Mutations in a minibinder against an archaeal DUF5611 domain-containing protein

The binder covers a surface of this archaeal DUF5611 domain-containing protein where strands and loops meet helices, mixing nonpolar side chains with polar and charged ones. The binder has 85 residues and approaches through its third and fourth helices. All structures and binding effects here are computed, and none has been measured.

Target sequence: MQQYDIKRGLQENLEKEKLKATAQNVFGKADEKDGKLVISFGALKELKVWSEGKKLCVDTTMDTSVGNDIAAQTIKAYNTFLERVTGLTSKERGKKAQKAAKEGKL

Starting binder: NKEKEEAFKELIREVEENFDESKRKEIEEELYEFYFKKLLKAKNSEEIEKELAKLIQKLEKIISDKSKKEAFYKILLYLMQLVNL

This is the structural model for those sequences.
């Protein structure tokens, strides 16, 4: 399980209806089970998505036996989803974590 | 954790199958450093995300050949599996 911070001003992206709409837009289909979104896409056998304490939570189960084209499609879709929900690229998220550590907020 | 250890071994095999000796050595050195010095010692998701972003940038430089870009995406899938365990 991984957790991601949301850029200030974008916390509404974690609202249930909006989170589902984003998942549907990126992955084409998103089911609901036990208060979580459940997605199957490319090399993602199962992607569970939910929110806790104003953070995005994800849990992934991967099929690493897929071909390279499916691997690329999966990585691109997954990164697109994270960027749309969080408002941050992976590079920006790394910089934010480093800044927080330097300021003693961790 | 045996699941993390097995996933890491699978990642190393993928690198060994797709890259020649010199590139393989460069990639494996970065993966071993990440796994043993960063991932296994990380206390939270933020530390993992920070170190993973650095690793991906290094690997992109090492695997700059267009003919190997698809193998690079497979490495990213294995890294996604690995960090989620």
């Amino acid at each position: 399980m991984q957790q991601y911070d949301i850029k200030r001003g974008l916390q509404e992206n974690l609202e249930k209806e909006k989170l589902k709409a984003t998942a549907q837009n990126v992955f084409g289909k998103a089911d609901e089970k036990d208060g979580k979104l459940v997605i199957s896409f490319g090399a993602l056998k199962e992607l569970k998505v939910w929110s806790e304490g104003k953070k995005l939570c994800v849990d992934t189960t991967m099929d690493t036996s897929v071909g390279n084209d499916i691997a690329a499609q999966t990585i691109k879709a997954y990164n697109t989803f994270l960027e749309r929900v969080t408002g941050l690229t992976s590079k920006e998220r790394g910089k934010k974590a480093q800044k927080a550590a330097k300021e003693g907020k961790l | 954790n045996k699941e993390k250890e097995e996933a890491f071994k699978e990642l190393i095999r993928e690198v060994e199958e797709n890259f020649d000796e010199s590139k393989r050595k460069e990639i494996e050195e970065e993966l071993y450093e990440f796994y043993f010095k960063k991932l296994l010692k990380a206390k939270n998701s933020e530390e993992i995300e920070k170190e993973l972003a650095k690793l991906i940038q290094k690997l992109e430089k090492i695997i700059s050949d267009k003919s190997k870009k698809e193998a690079f995406y497979k490495i990213l899938l294995y890294l996604m599996q690995l960090v989620n365990l």

Every mutation is in the binder. Each mutant is compared with the working design, the best found up to that point.

1. Leu76 to Val is predicted to weaken binding. Leu76, in helix 4, rests against target Ile75, and the mutant cannot be placed reliably on the target. The shorter side chain may fit less well in this starting interface, but the cause is uncertain. Leucine stays.

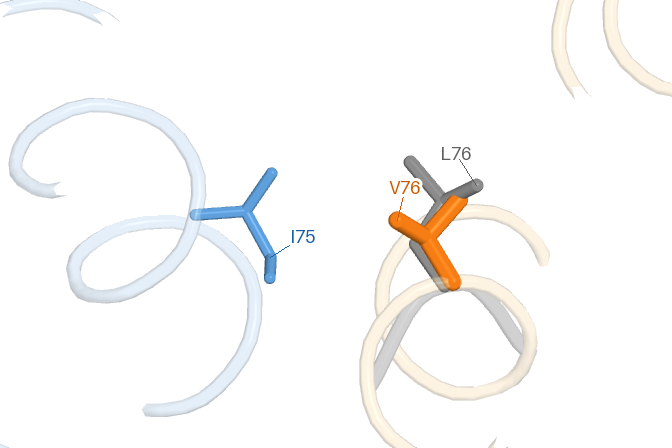
Leu76 to Val beside target Ile75, with the old side chain gray, the new one orange and target residues blue. These views use one predicted model apiece and draw its polar contacts as dashes; the text goes by what most predictions agree on, which may be fewer bonds.

2. Glu10 to Asn leaves predicted binding about the same. Glu10, in helix 1, only grazes target Thr64, and asparagine finds no consistent partner. This peripheral contact seems dispensable, and the working design is unchanged.

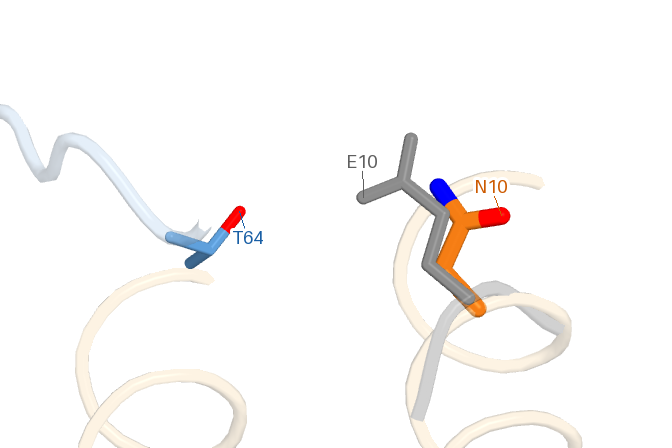
Glu10 to Asn, with target Thr64.

3. Glu46 to Asp has little effect on predicted binding. In helix 3, Glu46 forms a salt bridge with target Lys55 but also lies near the like-charged target Asp5. The shorter aspartate loses the bridge and remains near Asp5, suggesting that the bridge contributes little. Glutamate is retained.

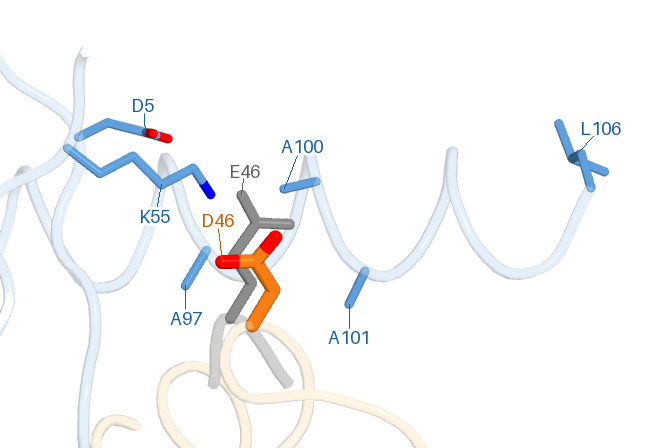
Glu46 to Asp, with target Asp5, Lys55 and Ala97.

4. With Ser45 to Asp, binding is predicted to weaken. Ser45, in helix 3, lightly brushes target Met1, Gln2 and Gln3, whereas the mutant has no dependable pose. A carboxylate may be costly to accommodate so close to the target's first residues. The mutation is dropped.

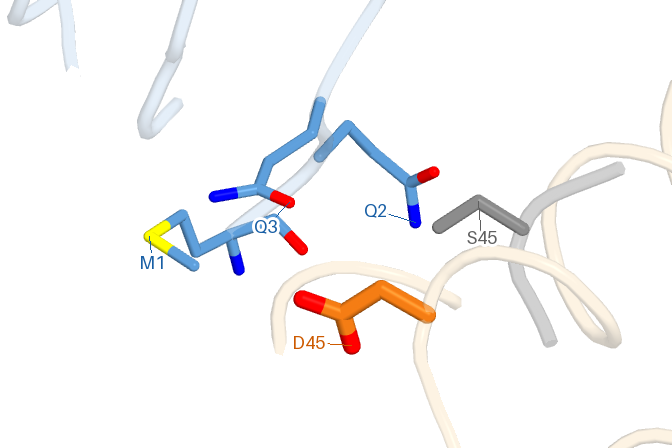
Ser45 to Asp, with target Met1, Gln2 and Gln3.

5. Glu46 to Gly makes no appreciable difference to predicted binding. Both the bridge to target Lys55 and the repulsion from target Asp5 disappear, leaving a faint contact with target Ala97. The two losses may offset each other, or both may be minor. Glu46 remains.

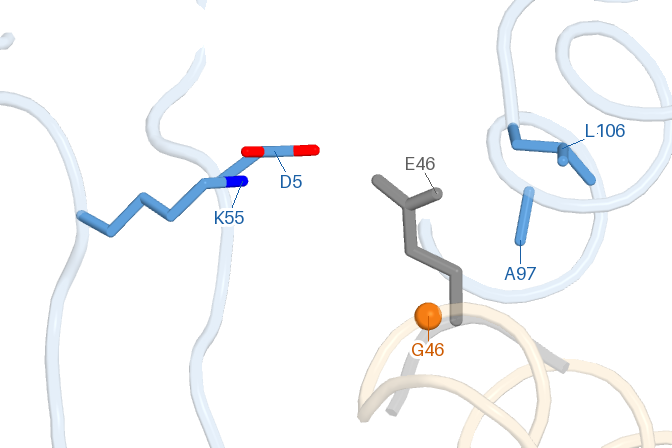
Glu46 to Gly, with target Asp5, Lys55 and Ala97.

6. Tyr78 to Ala is expected to weaken binding. The binder's Tyr78, in helix 4, lies against target Thr64 in a loop, and without the ring the binding position becomes uncertain. A methyl group probably cannot replace that broad surface, so tyrosine is kept.

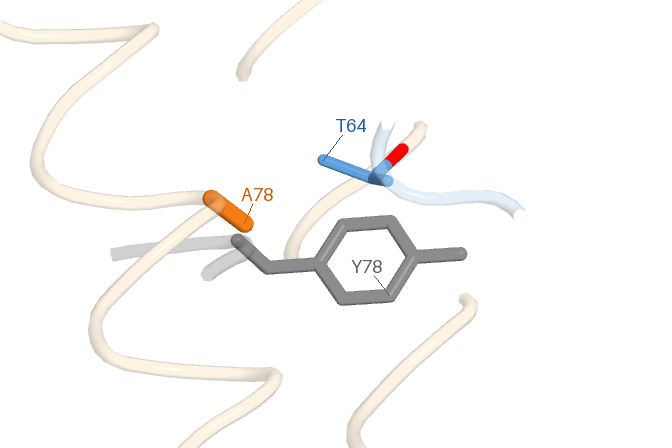
Tyr78 to Ala, with target Thr64.

7. Ala53 to Glu is predicted to strengthen binding. Alanine at this helix 3 position has no regular target contact. Glutamate reaches a target helix, hydrogen bonding to Ser90 and both packing and forming a salt bridge with Arg93. Binder Glu49 gives up its own bridge to that arginine and binder Met80 leaves target Ile75, while binder Lys54 settles against target Ala97 and Gln98. Better pairing with Arg93 plausibly explains the gain, and this mutant becomes the working design.

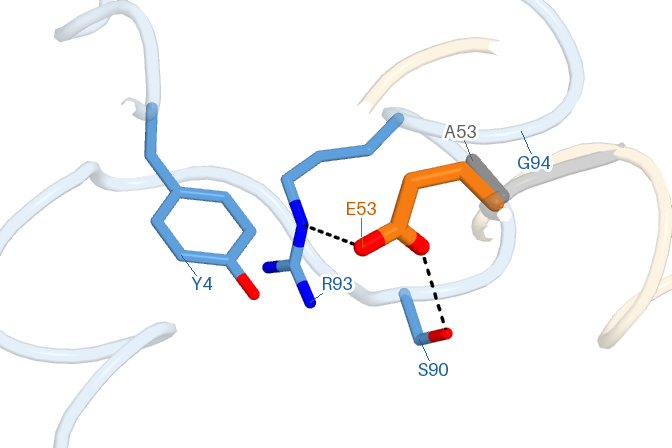
Ala53 to Glu, with the old binder laid onto the new pose, showing target Tyr4, Ser90, Arg93 and Gly94.

8. Lys54 to Ile is predicted to strengthen binding greatly. Both side chains pack from helix 3 against target Ala97 and Gln98. Isoleucine is compact and nonpolar, so it probably covers this patch without the cost of partly burying a flexible, charged lysine. Binder Lys50 also gains a salt bridge to target Asp5, while binder Gln57 loses a hydrogen bond to target Gln98. Ile54 is carried forward.

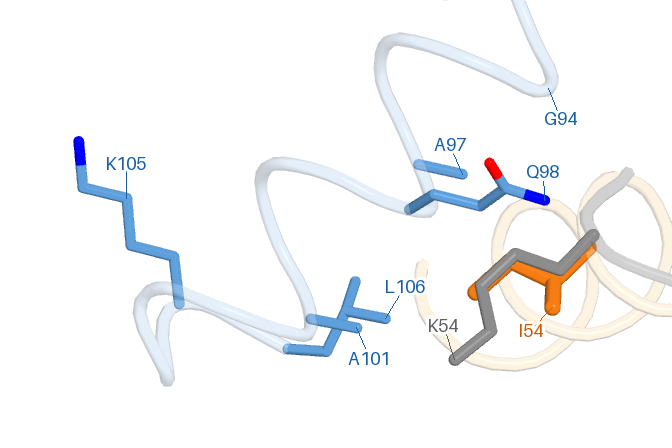
Lys54 to Ile, with target Gly94, Ala97, Gln98 and Ala101.

9. Tyr78 to Met weakens predicted binding. Methionine still touches target Thr64, but binder Met80 loses its packing and backbone hydrogen bond with target Thr60, and binder Glu70 loses a hydrogen bond to target Asn68. Together with the alanine result, this suggests that the rigid ring helps seat helix 4. Tyrosine stays.

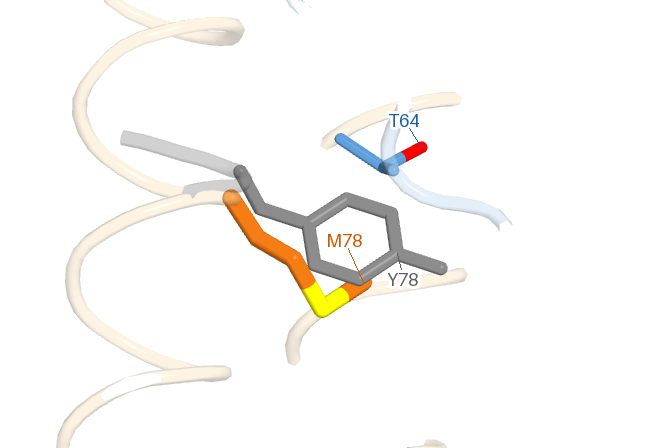
Tyr78 to Met, with target Thr64.

10. Met80 to Asp is predicted to weaken binding sharply. Met80 extends from helix 4 onto target Thr60, Met62 and Tyr78, and no trustworthy complex emerges for the mutant. Aspartate probably removes nonpolar packing while forcing a charge into a site that compensates it poorly. It is rejected.

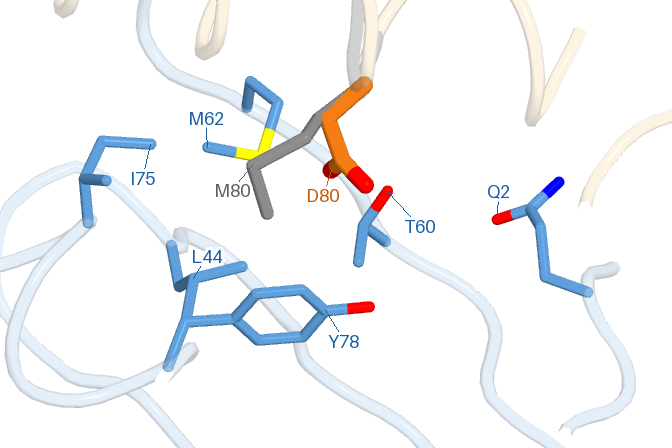
Met80 to Asp, with the mutant laid onto the earlier design's pose, showing target Thr60, Met62, Ile75 and Tyr78.

11. Leu77 to Val is roughly neutral for predicted binding. Leucine, in helix 4, contacts target Ala43, Ala71, Thr74 and Ile75. Valine trades Thr74 for target Met62 and Thr64, while binder Glu70 loses its hydrogen bond to target Asn68. This largely nonpolar site appears to accept either aliphatic residue, and leucine remains in the working design.

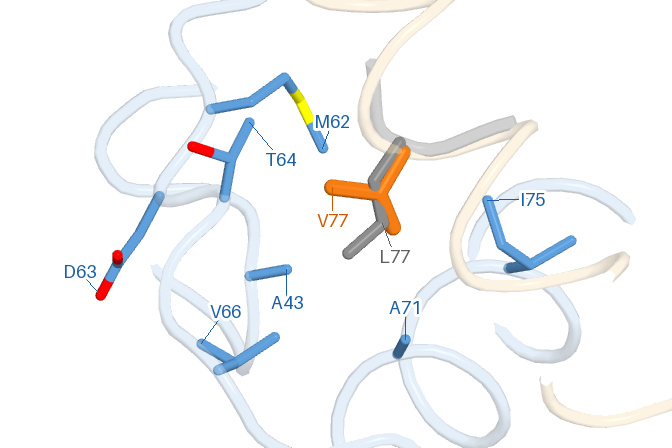
Leu77 to Val, with target Ala43, Met62, Thr64, Ala71 and Ile75.

12. Asn18 to Gln, Glu70 to Gly and Leu77 to Val together are predicted to strengthen binding. Gln18, in helix 1, just reaches target Asn68, where Asn18 had no stable contact. Gly70, in helix 4, gives up glutamate's hydrogen bond and most of its packing with Asn68. Val77 repeats the contacts of the previous mutant. Since valine alone was neutral, the gain probably involves the other mutations, but the contacts do not show how. All three enter the working design.

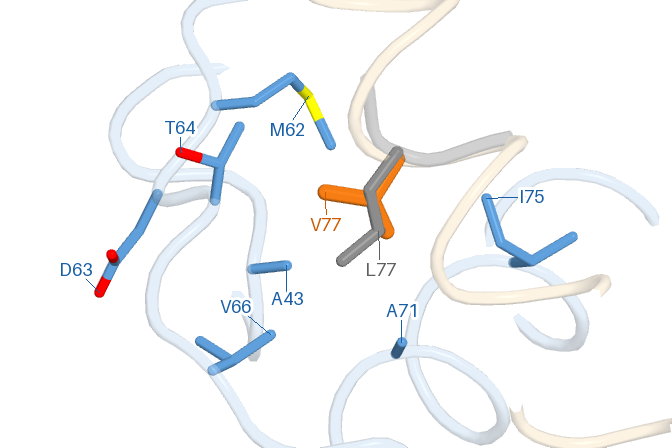
Leu77 to Val, with target Ala43, Met62, Thr64, Ala71 and Ile75.

13. Glu46 to Arg leaves predicted binding essentially unchanged. Arginine packs against target Gln3 and Lys55 and reverses the charge pattern, bridging to target Asp5 while facing a like charge in Lys55. With opposite target charges side by side, neither sign seems to have an advantage. Glutamate is retained.

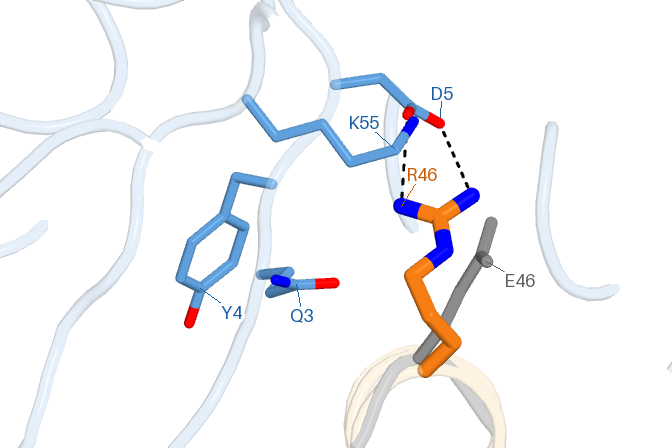
Glu46 to Arg, with target Gln3, Tyr4, Asp5 and Lys55.

14. Combining Ile54 to Thr, Lys74 to Ile and Val77 to Phe is predicted to weaken binding severely. Beforehand, Ile54 covers target Ala97 and Gln98, Lys74 in helix 4 hydrogen bonds to the backbone of target Val66, and Val77 fills its nonpolar site. The mutant has no credible placement. Threonine is more polar, isoleucine's side chain cannot donate a hydrogen bond, and phenylalanine may be too bulky. Their effects cannot be separated, and none is kept.

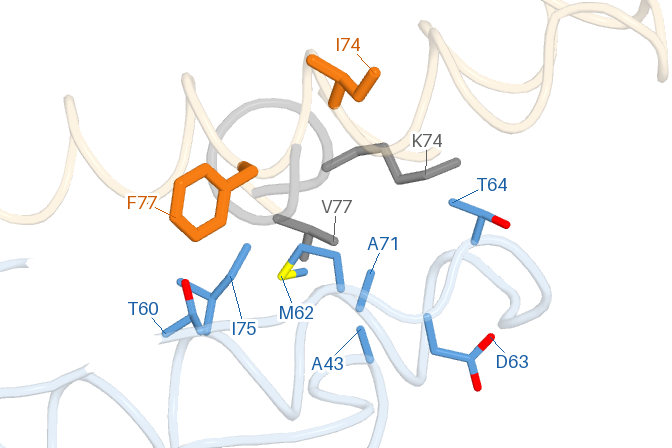
Val77 to Phe and Lys74 to Ile, with target Ala43, Met62, Thr64, Ala71 and Ile75.

15. Tyr73 to Asp, Val77 to Leu and Val83 to Asn, all in helix 4, are jointly expected to weaken binding greatly. Asp73 loses tyrosine's contact with target Lys76 and sets a charge against target Ala71, Ala72 and Ile75. Leu77 keeps valine's partners except target Thr64. Asn83 only skims target Met1 and Gln2, where valine packed against Gln2. Because leucine and valine were comparable at 77 earlier, the polar substitutions are the likelier causes, though neither is isolated. The set is discarded.

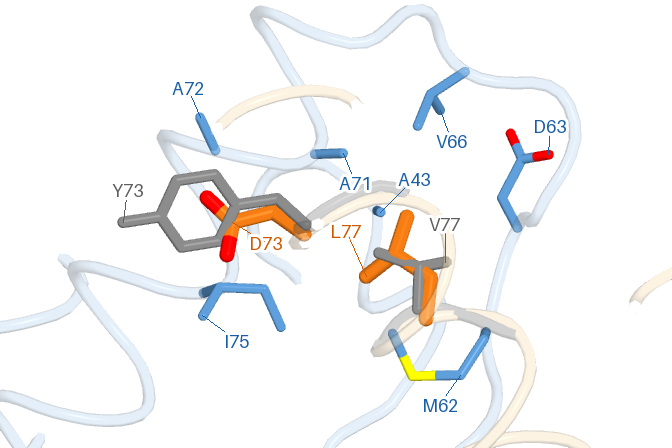
Val77 to Leu and Tyr73 to Asp, with target Ala43, Met62, Ala71, Ala72 and Ile75.

16. Glu49 to His barely alters predicted binding. At this helix 3 position, histidine keeps the contact with target Gln2 but loses target Tyr4. Elsewhere, hydrogen bonds appear, including binder Gln57 to target Ser90, while binder Met80 loses its bond to target Thr60. These shifts may balance out, and Glu49 stays.

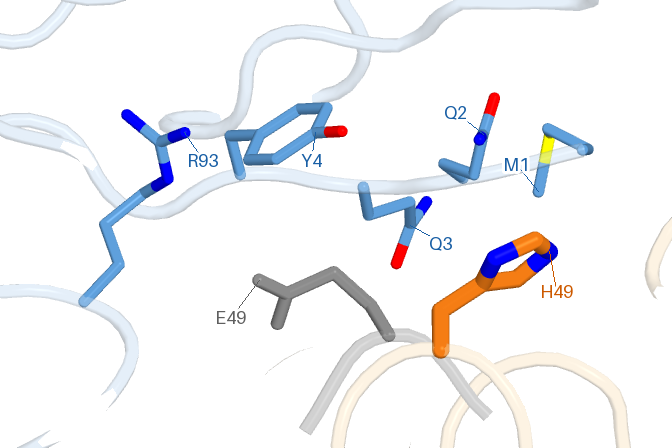
Glu49 to His, with target Gln2, Tyr4 and Arg93.

17. Leu76 to Val, now made in the current working design, has no clear effect on predicted binding. Valine packs against target Ile75 as leucine does. The same mutation was unfavorable in the starting binder, so the intervening changes may have made the interface more tolerant of a shorter side chain. Leucine is kept.

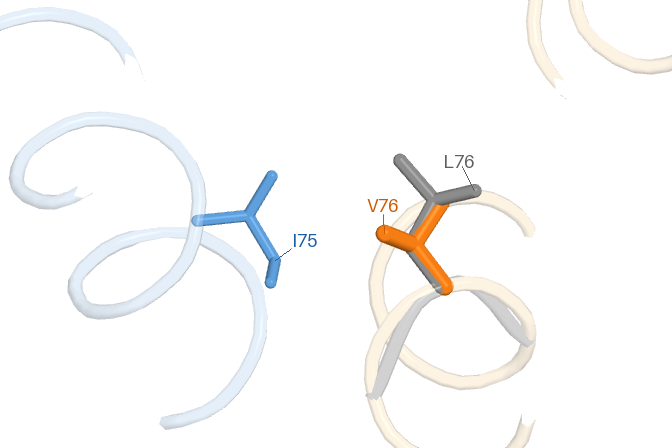
Leu76 to Val, with target Ile75.

The best design overall is mutant 12, which carries Asn18 to Gln, Ala53 to Glu, Lys54 to Ile, Glu70 to Gly and Leu77 to Val. It has a confidently modelled interface and is predicted to bind far more strongly than the starting design.

Final binder: NKEKEEAFKELIREVEEQFDESKRKEIEEELYEFYFKKLLKAKNSEEIEKELEILIQKLEKIISDKSKKGAFYKILVYLMQLVNL

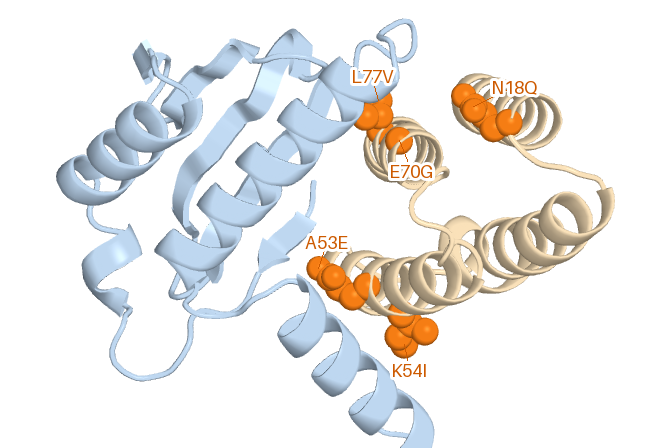
The final complex, with the target pale blue, the binder pale orange and side chains that differ from the start as orange spheres.

Against this target, the predictions favor nonpolar packing from binder helix 4: methionine at 80 against target Thr60, Met62 and Tyr78, valine or leucine at 77 between target Ala43 and Ile75, and tyrosine at 78 over target Thr64. Leucine at 76 is the safer choice across designs. Binder Tyr73, Lys74 and Val83 appear worth preserving, although they were changed only in combinations. Binder Gln81 and Asn84 also contact the target but are untested.

On helix 3, the predictions favor glutamate at 53 for target Arg93 and isoleucine at 54 for target Ala97 and Gln98. Binder positions 10, 46 and 49 tolerate the substitutions tried. The changes to avoid are aspartate at 45 or 80, replacing the ring at 78 with alanine or methionine and, less certainly, polar residues at 54, 73 or 83, isoleucine at 74 and a bulky aromatic at 77.